Side-chain swaps in a nanobody against an SH3 domain-containing protein

The target is an SH3 domain-containing protein from the fungal group leotiomyceta, or possibly one domain of it. The site is mostly loops, together with a short stretch of strand.

Target sequence: MKFTTFAIATLLPLTALSAPTAEPEGALLFAPEVEGELPVLQDIKARSLEKRAITGTVTADALKHRQCPRTSCTADGQYSRGTRIQIRCFRDTDTTVVNGNPFWGKLQASGVANNNWVSLYYVTWSGGIPEC

Starting nanobody: QVQLVESGGRLVQTGGSLRLSCAASGDISSIDIMGWFRQAPGKEREFVAAINLGNGRTYYADSVAGRFTISRDNAKNTVALQMNSLKPEDTAIYYCAAYEFLRGGGIIYYWGQGTQVTVSS

The two are predicted to dock like this:
């Protein structure tokens, strides 16, 4: 599997009788563009274009989540093996490289873990995590 | 199968420089990152440096940042590690590595045979 900045569905609508805006969106390939397309359809497409977190599963017994993507950064807590977490995006610059893996995930969570970071060396997931 | 062949390891004095090279061959189409690990006597193998083959980004262990530089030659599937300001603590067997990242975060590593670097005090 490759780490990628592309959403699972990365293309713009291929525009003929399509309704959607041309902005990047996944599943809207063949949706028609309609003038004054009812605000509901455009609102739905706008909401569906918001980045969605990717669910990951923790593979370490005590995976710390930290205020920045380095092991020197303050940890606000930790996760046990098997915990399901939501990953907003990844970074691989200015990160601690953990056992050859430079990728860290930014969390979508409630409370203190929100916008904290975990090393993706200790997480499994399906699908593409976008770059932050 | 991916085959990695290192070269360039030798004895050098503290403060000296050395360039390691690694040539990759075989079915390398699935390889995401190439880099270097090292193992000193009595220690676990540790990460040194890597380069992402897709975008050219480079990554370094804190212990070598600023002293070592990784680079690649796409035409020859070769990566090199330029090591400057060498210290006795850099003495190790240096292994070239190629990483295939699995869906779900797992990594398959392919390893070279290693090349010895010895830094005398």
């Amino acid at each position: 599997m490759k780490f990628t900045t592309f959403a699972i569905a990365t293309l713009l609508p291929l525009t003929a009788l399509s309704a959607p805006t041309a902005e990047p969106e996944g599943a809207l390939l063949f949706a028609p563009e309609v003038e004054g397309e009812l605000p509901v359809l455009q609102d739905i497409k706008a909401r569906s274009l918001e980045k969605r977190a990717i669910t990951g599963t923790v593979t370490a017994d005590a995976l710390k989540h930290r205020q920045c993507p380095r092991t020197s950064c303050t940890a606000d807590g930790q996760y046990s093996r098997g915990t399901r977490i939501q990953i907003r995006c990844f970074r691989d610059t200015d990160t601690t490289v953990v056992n050859g893996n430079p990728f860290w995930g930014k969390l979508q969570a409630s409370g203190v873990a929100n916008n904290n970071w975990v090393s993706l060396y200790y997480v499994t997931w399906s699908g593409g995590i976008p770059e932050c | 199968q991916v085959q990695l062949v290192e070269s360039g390891g030798r004895l050098v004095q503290t403060g000296g420089s050395l360039r390691l090279s690694c040539a990759a061959s075989g079915d390398i189409s699935s390889i995401d990152i190439m880099g270097w690990f090292r193992q000193a006597p009595g220690k676990e193998r540790e990460f040194v440096a890597a380069i992402n083959l897709g975008n050219g980004r480079t990554y370094y262990a804190d212990s070598v940042a600023g002293r070592f530089t990784i680079s690649r030659d796409n035409a020859k599937n070769t990566v090199a590690l330029q090591m400057n300001s060498l210290k006795p603590e850099d003495t190790a067997i240096y292994y070239c590595a190629a990483y295939e990242f699995l869906r779900g975060g797992g990594i398959i590593y392919y390893w070279g045979q290693g090349t010895q670097v010895t830094v005398s005090s």

All structures and binding effects here are model predictions, and experiments might show otherwise. Numbering runs sequentially along each chain, not by an antibody scheme.

At the start, the binder's framework and its CDR1 and CDR3 loops gather around target Val97 to Phe103. CDR2 meets target Asp92, and CDR3 also reaches target Tyr121 and Trp125. Every swap is made in the binder, on the best design so far, and only improvements are carried forward.

Trial 1. Problem: Does S29F/R103E improve the fit to the target? Solution: No, predicted binding worsens. Position 29 in CDR1 has no steady contact as serine or phenylalanine. In CDR3, Arg103 only grazes target Met1 and Trp125, and Glu103 grazes target Gly127. The charge reversal may matter, but such faint contacts do not explain the loss.

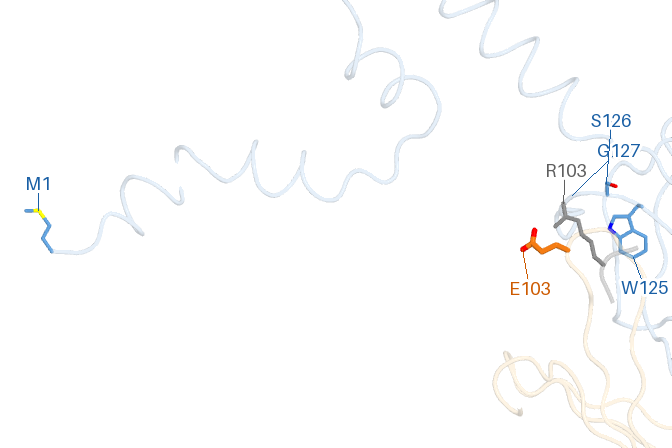
R103E beside target Met1, Trp125 and Gly127, with the old side chain gray, the new one orange and target residues blue. Here and below, any dashes link polar atoms that lie close in one sampled model; a bond that most other predictions lack is treated as absent in the text.

Trial 2. Problem: Should we worry about D32L/I107Q? Solution: Yes, binding is predicted to worsen greatly. Asp32 in CDR1 brushes target Met1 and Lys2, while Ile107 in CDR3 rests against target Tyr121. Polar glutamine may suit that aromatic ring less well than isoleucine does, but the variant cannot be placed reliably, so its contacts are unknown.

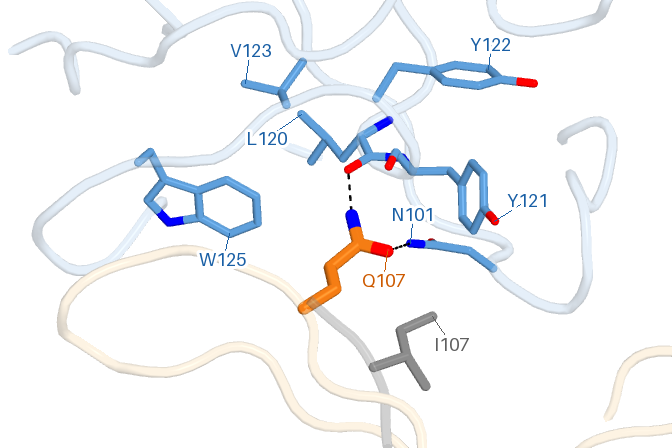
I107Q with nearby target residues, including Asn101, Tyr121 and Trp125.

Trial 3. Problem: Can you tell whether M34R/G54A gives the target a stronger partner? Solution: Yes, a much stronger one is predicted, and both swaps are kept. Neither position 34 in CDR1 nor 54 in CDR2 steadily touches the target, before or after. The binder shifts, and its Phe101 gains packing against target Gly100 and Pro102. Its Arg57 loses packing against target Asp92 and Thr93, along with a salt bridge to target Glu131. An indirect effect on loop shape is plausible, though neither swap can be credited alone.

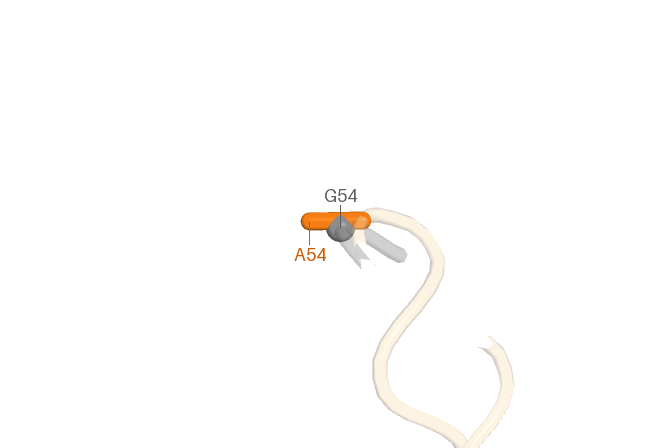
G54A, with the old binder laid onto the new pose and no target residue close enough to draw.

Trial 4. Problem: Is F101E/R103L likely to strengthen binding? Solution: No, it is expected to weaken it greatly. Phe101 in CDR3 lies across target Gly100, Asn101, Pro102 and Phe103, whereas Arg103 only skims target Glu23 and Phe30. No dependable pose emerges for the variant. Putting a charge where an aromatic ring covers proline and phenylalanine seems the likelier cause.

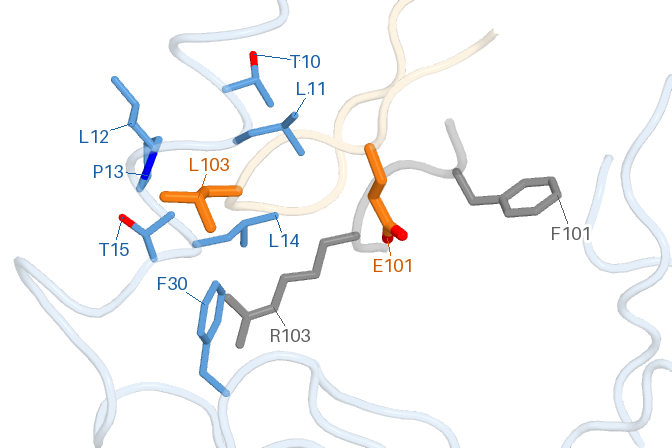
F101E/R103L laid onto the earlier pose, with target Thr10 to Thr15 and Phe30.

Trial 5. Problem: What does Y99H/E100W do to the strength of the complex? Solution: It weakens the modelled complex greatly. Tyr99 in CDR3 presses against target Gly100 and hydrogen-bonds to its backbone. His99 does neither, perhaps for lack of reach, and binder position 100 has no steady contact either way. As the pose shifts, binder Ile33 and Arg57 gain packing, but Phe101 loses some, and Gly104 loses its backbone hydrogen bond with target Trp125.

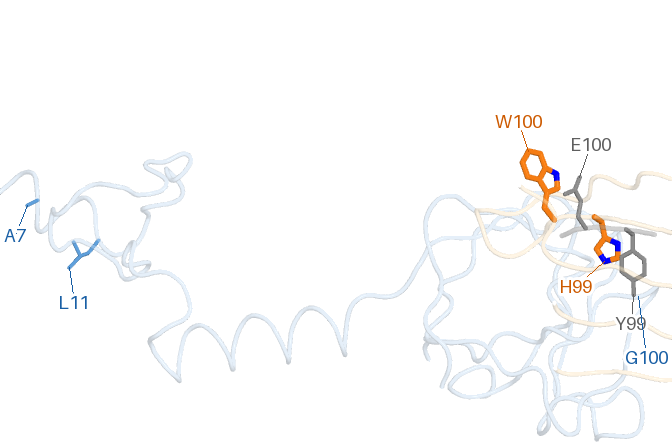
Y99H/E100W with target Ala7, Leu11 and Gly100.

Trial 6. Problem: Does S30L/R57I make the two surfaces more complementary? Solution: No, computed binding is far worse. Ser30 in CDR1 has no lasting contact, while Arg57 in CDR2 forms a salt bridge with target Asp92. Isoleucine cannot pair with that charge, but without a reliable pose for the variant we cannot say which swap does the damage.

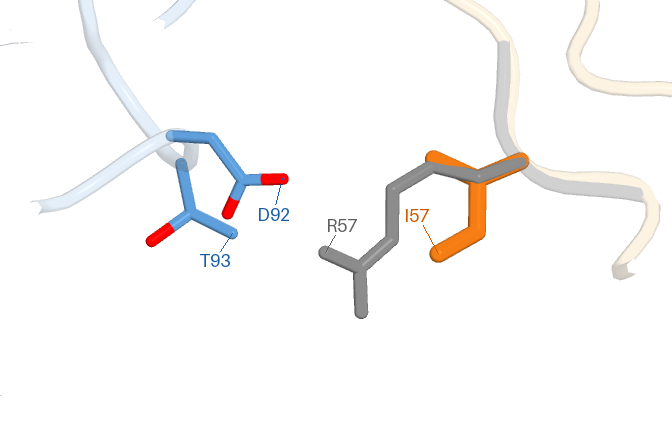
R57I laid onto the earlier pose, beside target Asp92 and Thr93.

Trial 7. Problem: Is Y109F/Y110M cause for concern? Solution: Yes, predicted binding falls sharply. Tyr109 in CDR3 hydrogen-bonds to the backbone of target Asn99. Phe109 keeps the ring but lacks the hydroxyl, and holds no contact in the shifted pose. Binder position 110 has no steady contact in either form, so the missing hydrogen bond is the natural suspect.

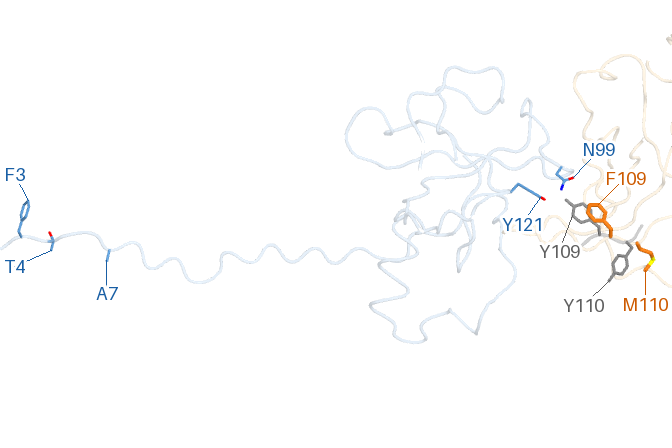
Y109F/Y110M with target residues including Phe3, Asn99 and Tyr121.

Trial 8. Problem: Would you expect F101L/I107V to give the target a stronger partner? Solution: No, the prediction is a weaker one. The pose shifts, and Leu101 still meets target Asn101 and Phe103 but gives up Gly100 and Pro102. Val107 loses the contact that isoleucine makes with target Tyr121. Both CDR3 positions stay hydrophobic while shrinking, which suggests that size and shape count too.

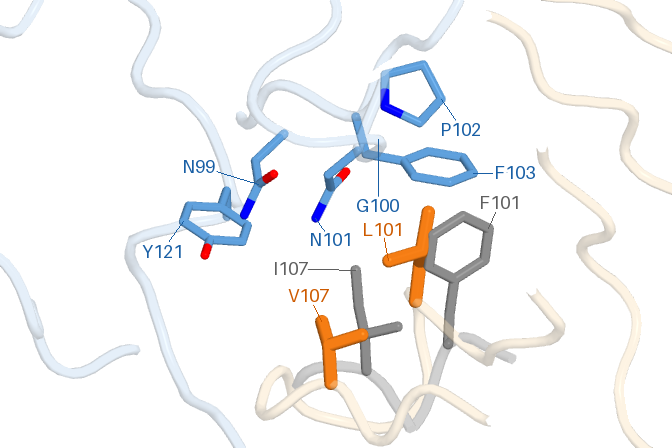
F101L/I107V with target Asn99 to Phe103 and Tyr121.

Trial 9. Problem: Is R57H/E100M likely to tighten binding? Solution: No, it is predicted to be about neutral, so the best design so far stands. His57 drops the salt bridge with target Asp92, and Met100, like Glu100, has no steady partner. The binder shifts, and its Phe101 leaves target Gly100. The salt bridge therefore looks dispensable, unless methionine compensates, and its loss alone may not explain trial 6.

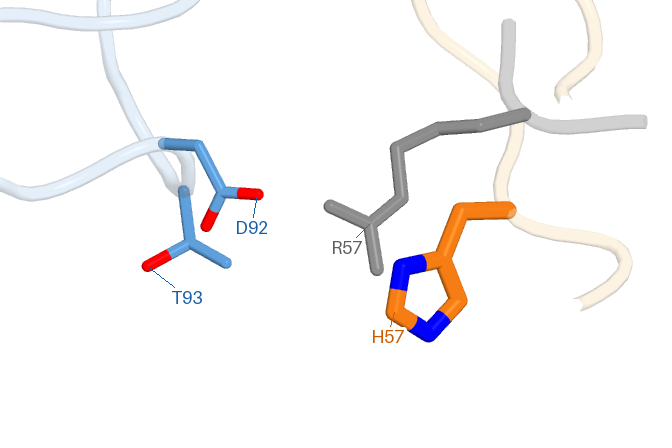
R57H beside target Asp92 and Thr93.

Trial 10. Problem: How does G105W/I108F affect the strength of the complex? Solution: Its computed strength drops steeply. In CDR3, Gly105 lightly touches target Val123 and Trp125, and Ile108 has no steady contact. Trp105 now leans on target Thr124 and Phe108 on target Gly100, but in a different pose. The bulky rings may win these contacts at the cost of a better overall arrangement.

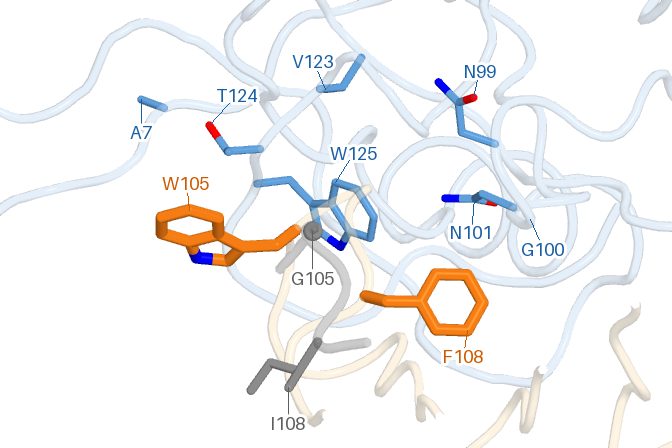
G105W/I108F with target residues including Gly100 and Val123 to Trp125.

Trial 11. Problem: Does G105N/Y109F improve the match at the interface? Solution: No, modelled binding worsens. Asn105 merely brushes target Tyr121, and Phe109 again lacks the hydrogen bond to target Asn99. In the shifted pose, binder Arg57 regains its salt bridge with target Glu131, but Gly104 parts from target Trp125 and Ile107 from target Tyr121. The added charge pair apparently cannot make up for the lost CDR3 contacts.

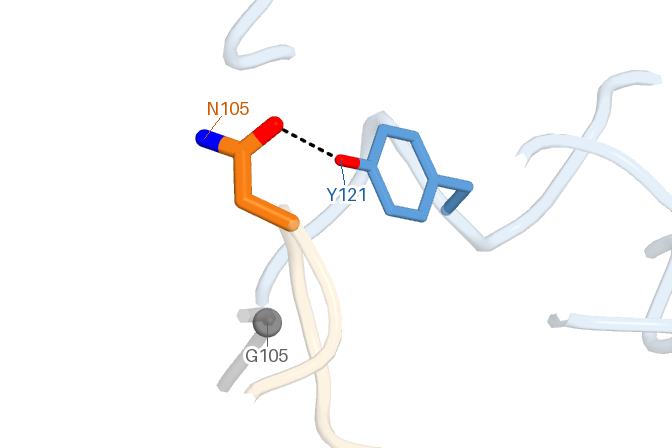
G105N near target Tyr121, with the old binder laid onto the new pose.

Trial 12. Problem: Should we worry about I33F/E100R? Solution: No, it is predicted to enhance binding, and both swaps are kept. Ile33 in CDR1 has no steady contact at this stage, whereas Phe33 settles against target Pro102 and Phe103. With the accompanying shift, binder Arg57 regains packing against target Asp92, and Phe101 lets go of target Gly100 and Pro102. Aromatic rings sit well against proline and one another, which plausibly explains the gain. Binder position 100 stays without a steady contact, though its new positive charge could also contribute.

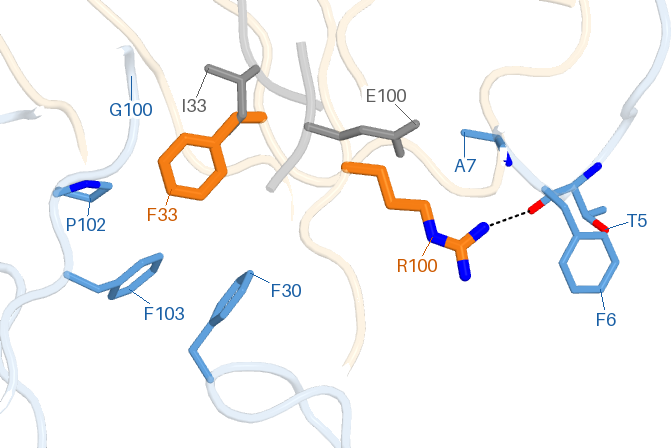
I33F/E100R with target residues including Gly100, Pro102 and Phe103.

Trial 13. Problem: Does D27L/G104L give the target a stronger partner than the best design so far? Solution: No, a far weaker one is predicted. Position 27 in CDR1 makes no stable contact either way. Gly104 in CDR3 hydrogen-bonds, backbone to backbone, with target Trp125, while Leu104 only grazes target Thr124 in a shifted pose. Having no side chain probably lets glycine bend and approach this strand closely.

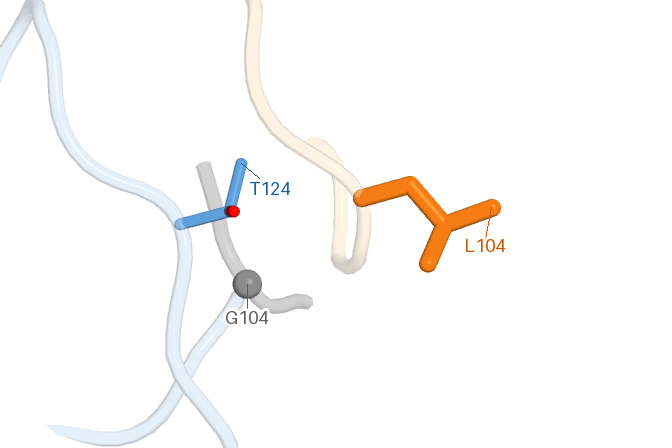
G104L near target Thr124, with the old binder laid onto the new pose.

Trial 14. Problem: Is Y99N/I108F likely to strengthen binding? Solution: No, a large loss is expected. Asn99 loses both the packing and the hydrogen bond that tyrosine makes with target Gly100. Phe108, unlike Ile108, reaches that same glycine, but the binder adopts a different pose. A ring supplied from elsewhere in CDR3 seems no substitute for Tyr99.

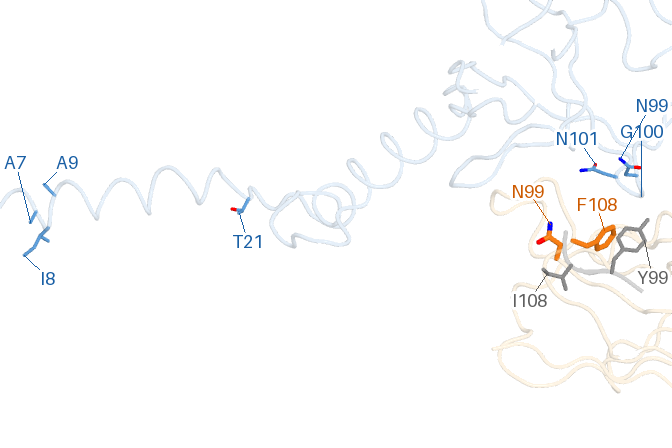
Y99N/I108F with target residues including Asn99, Gly100 and Asn101.

Trial 15. Problem: What does Y99N/L102I do to the complex? Solution: It is predicted to weaken it. Asn99 scarcely reaches target Gly100, and position 102 in CDR3 has no steady contact before or after. The shifted binder gains a salt bridge from framework Asp62 to target Arg70, and its Ile107 meets target Asn101. These apparently do not repay the loss of tyrosine's packing and hydrogen bond.

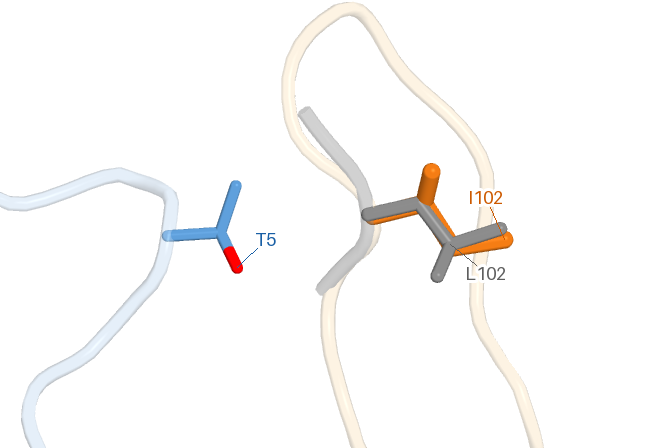
L102I near target Thr5, with the old binder laid onto the new pose.

Trial 16. Problem: Does G104D/Y110S improve complementarity with the target? Solution: No, predicted binding is much worse. The binder takes a different pose, in which Asp104 loses the backbone bond with target Trp125 and just skims target Thr124. Neither Tyr110 nor Ser110 holds a contact. A hydrophobic and a charged replacement have now both lost that bond, which points to a need for glycine itself.

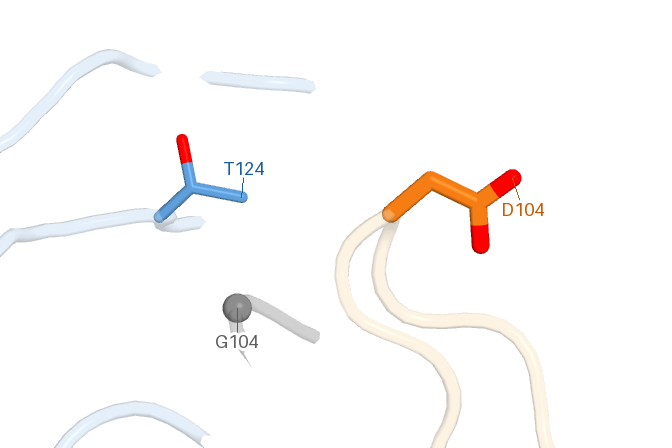
G104D near target Thr124, with the old binder laid onto the new pose.

Trial 17. Problem: Should F33Y/Y59F concern us? Solution: Yes, binding is computed to worsen. One ring gains a hydroxyl, another loses one, and the pose shifts. Tyr33 keeps target Pro102 but loses target Phe103. In CDR2, Tyr59 hydrogen-bonds to target Asp92 and lies against it and Pro102, whereas Phe59 touches target Val97 and Pro102. Binder Arg57 gains a hydrogen bond to the backbone of target Asp92, evidently not enough to compensate. Either swap could be responsible.

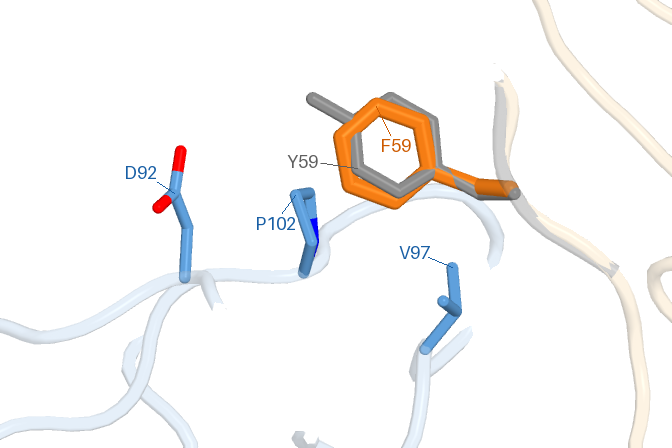
Y59F with target Asp92, Val97 and Pro102, the old binder laid onto the new pose.

Trial 18. Problem: Would F101L/Y109D give the target a stronger partner? Solution: No, the modelled partner is far weaker. Leu101 meets target Asn101 and Phe103, as Phe101 does, but Asp109 loses the hydrogen bond to target Asn99, and the pose is different. Aspartate is short and, when charged, has no hydroxyl to offer, so Y109D looks the likelier cause.

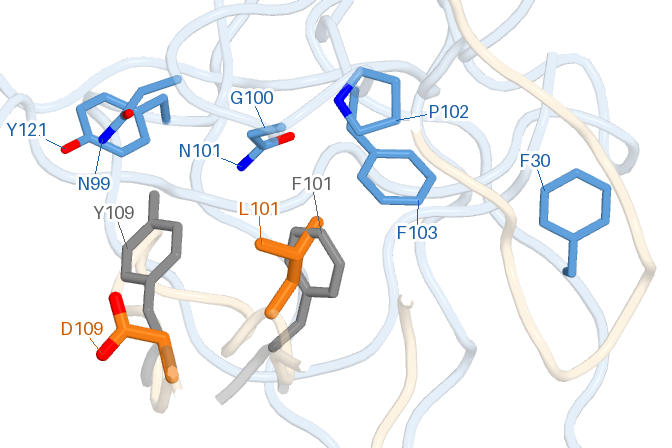
F101L/Y109D with target Phe30, Asn99 to Phe103 and Tyr121.

The best design overall comes from trial 12 and carries I33F/M34R/G54A/E100R. It is predicted to bind far better than the starting nanobody, and its interface is modelled with confidence.

Final nanobody: QVQLVESGGRLVQTGGSLRLSCAASGDISSIDFRGWFRQAPGKEREFVAAINLANGRTYYADSVAGRFTISRDNAKNTVALQMNSLKPEDTAIYYCAAYRFLRGGGIIYYWGQGTQVTVSS

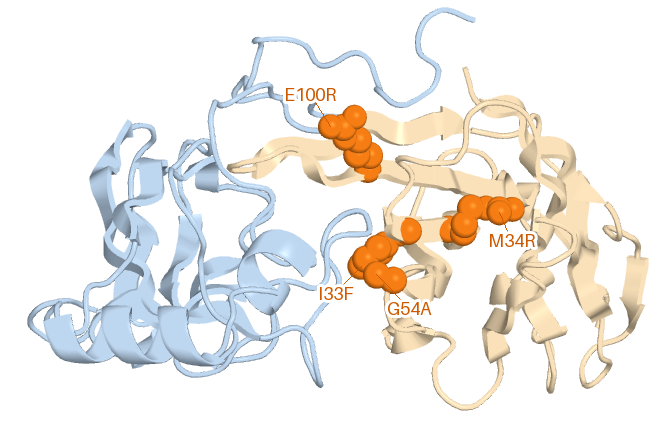
The whole final complex, with the target pale blue, the binder pale orange and the side chains that differ from the start as orange spheres.

What, then, does this target want? Since the swaps come in pairs, lessons about single positions are inferences. The predictions favor aromatic rings around the target loop from Val97 to Phe103. Binder Phe33 covers target Pro102 and Phe103, binder Phe101 covers target Asn101 and Phe103, and framework Phe37 and Phe47 together meet target Val97, Asn99 and Gly100. Tyrosine is favored where a hydrogen bond is on offer: Tyr99 to the backbone of target Gly100, Tyr109 to that of target Asn99, and Tyr59 to target Asp92.

The predictions also favor Gly104 against the backbone of target Trp125, and a hydrophobic side chain the size of Ile107 against target Tyr121. Binder Arg57 pairs with target Asp92 and Glu131, though histidine is tolerated there in one pairing. Binder Arg34, Ala54 and Arg100 come with predicted gains despite having no steady contacts. The changes to avoid, by these predictions, are removing the hydrogen-bonding tyrosines, giving position 104 a side chain, making 101 or 107 smaller or polar, and crowding 105 and 108 with large rings.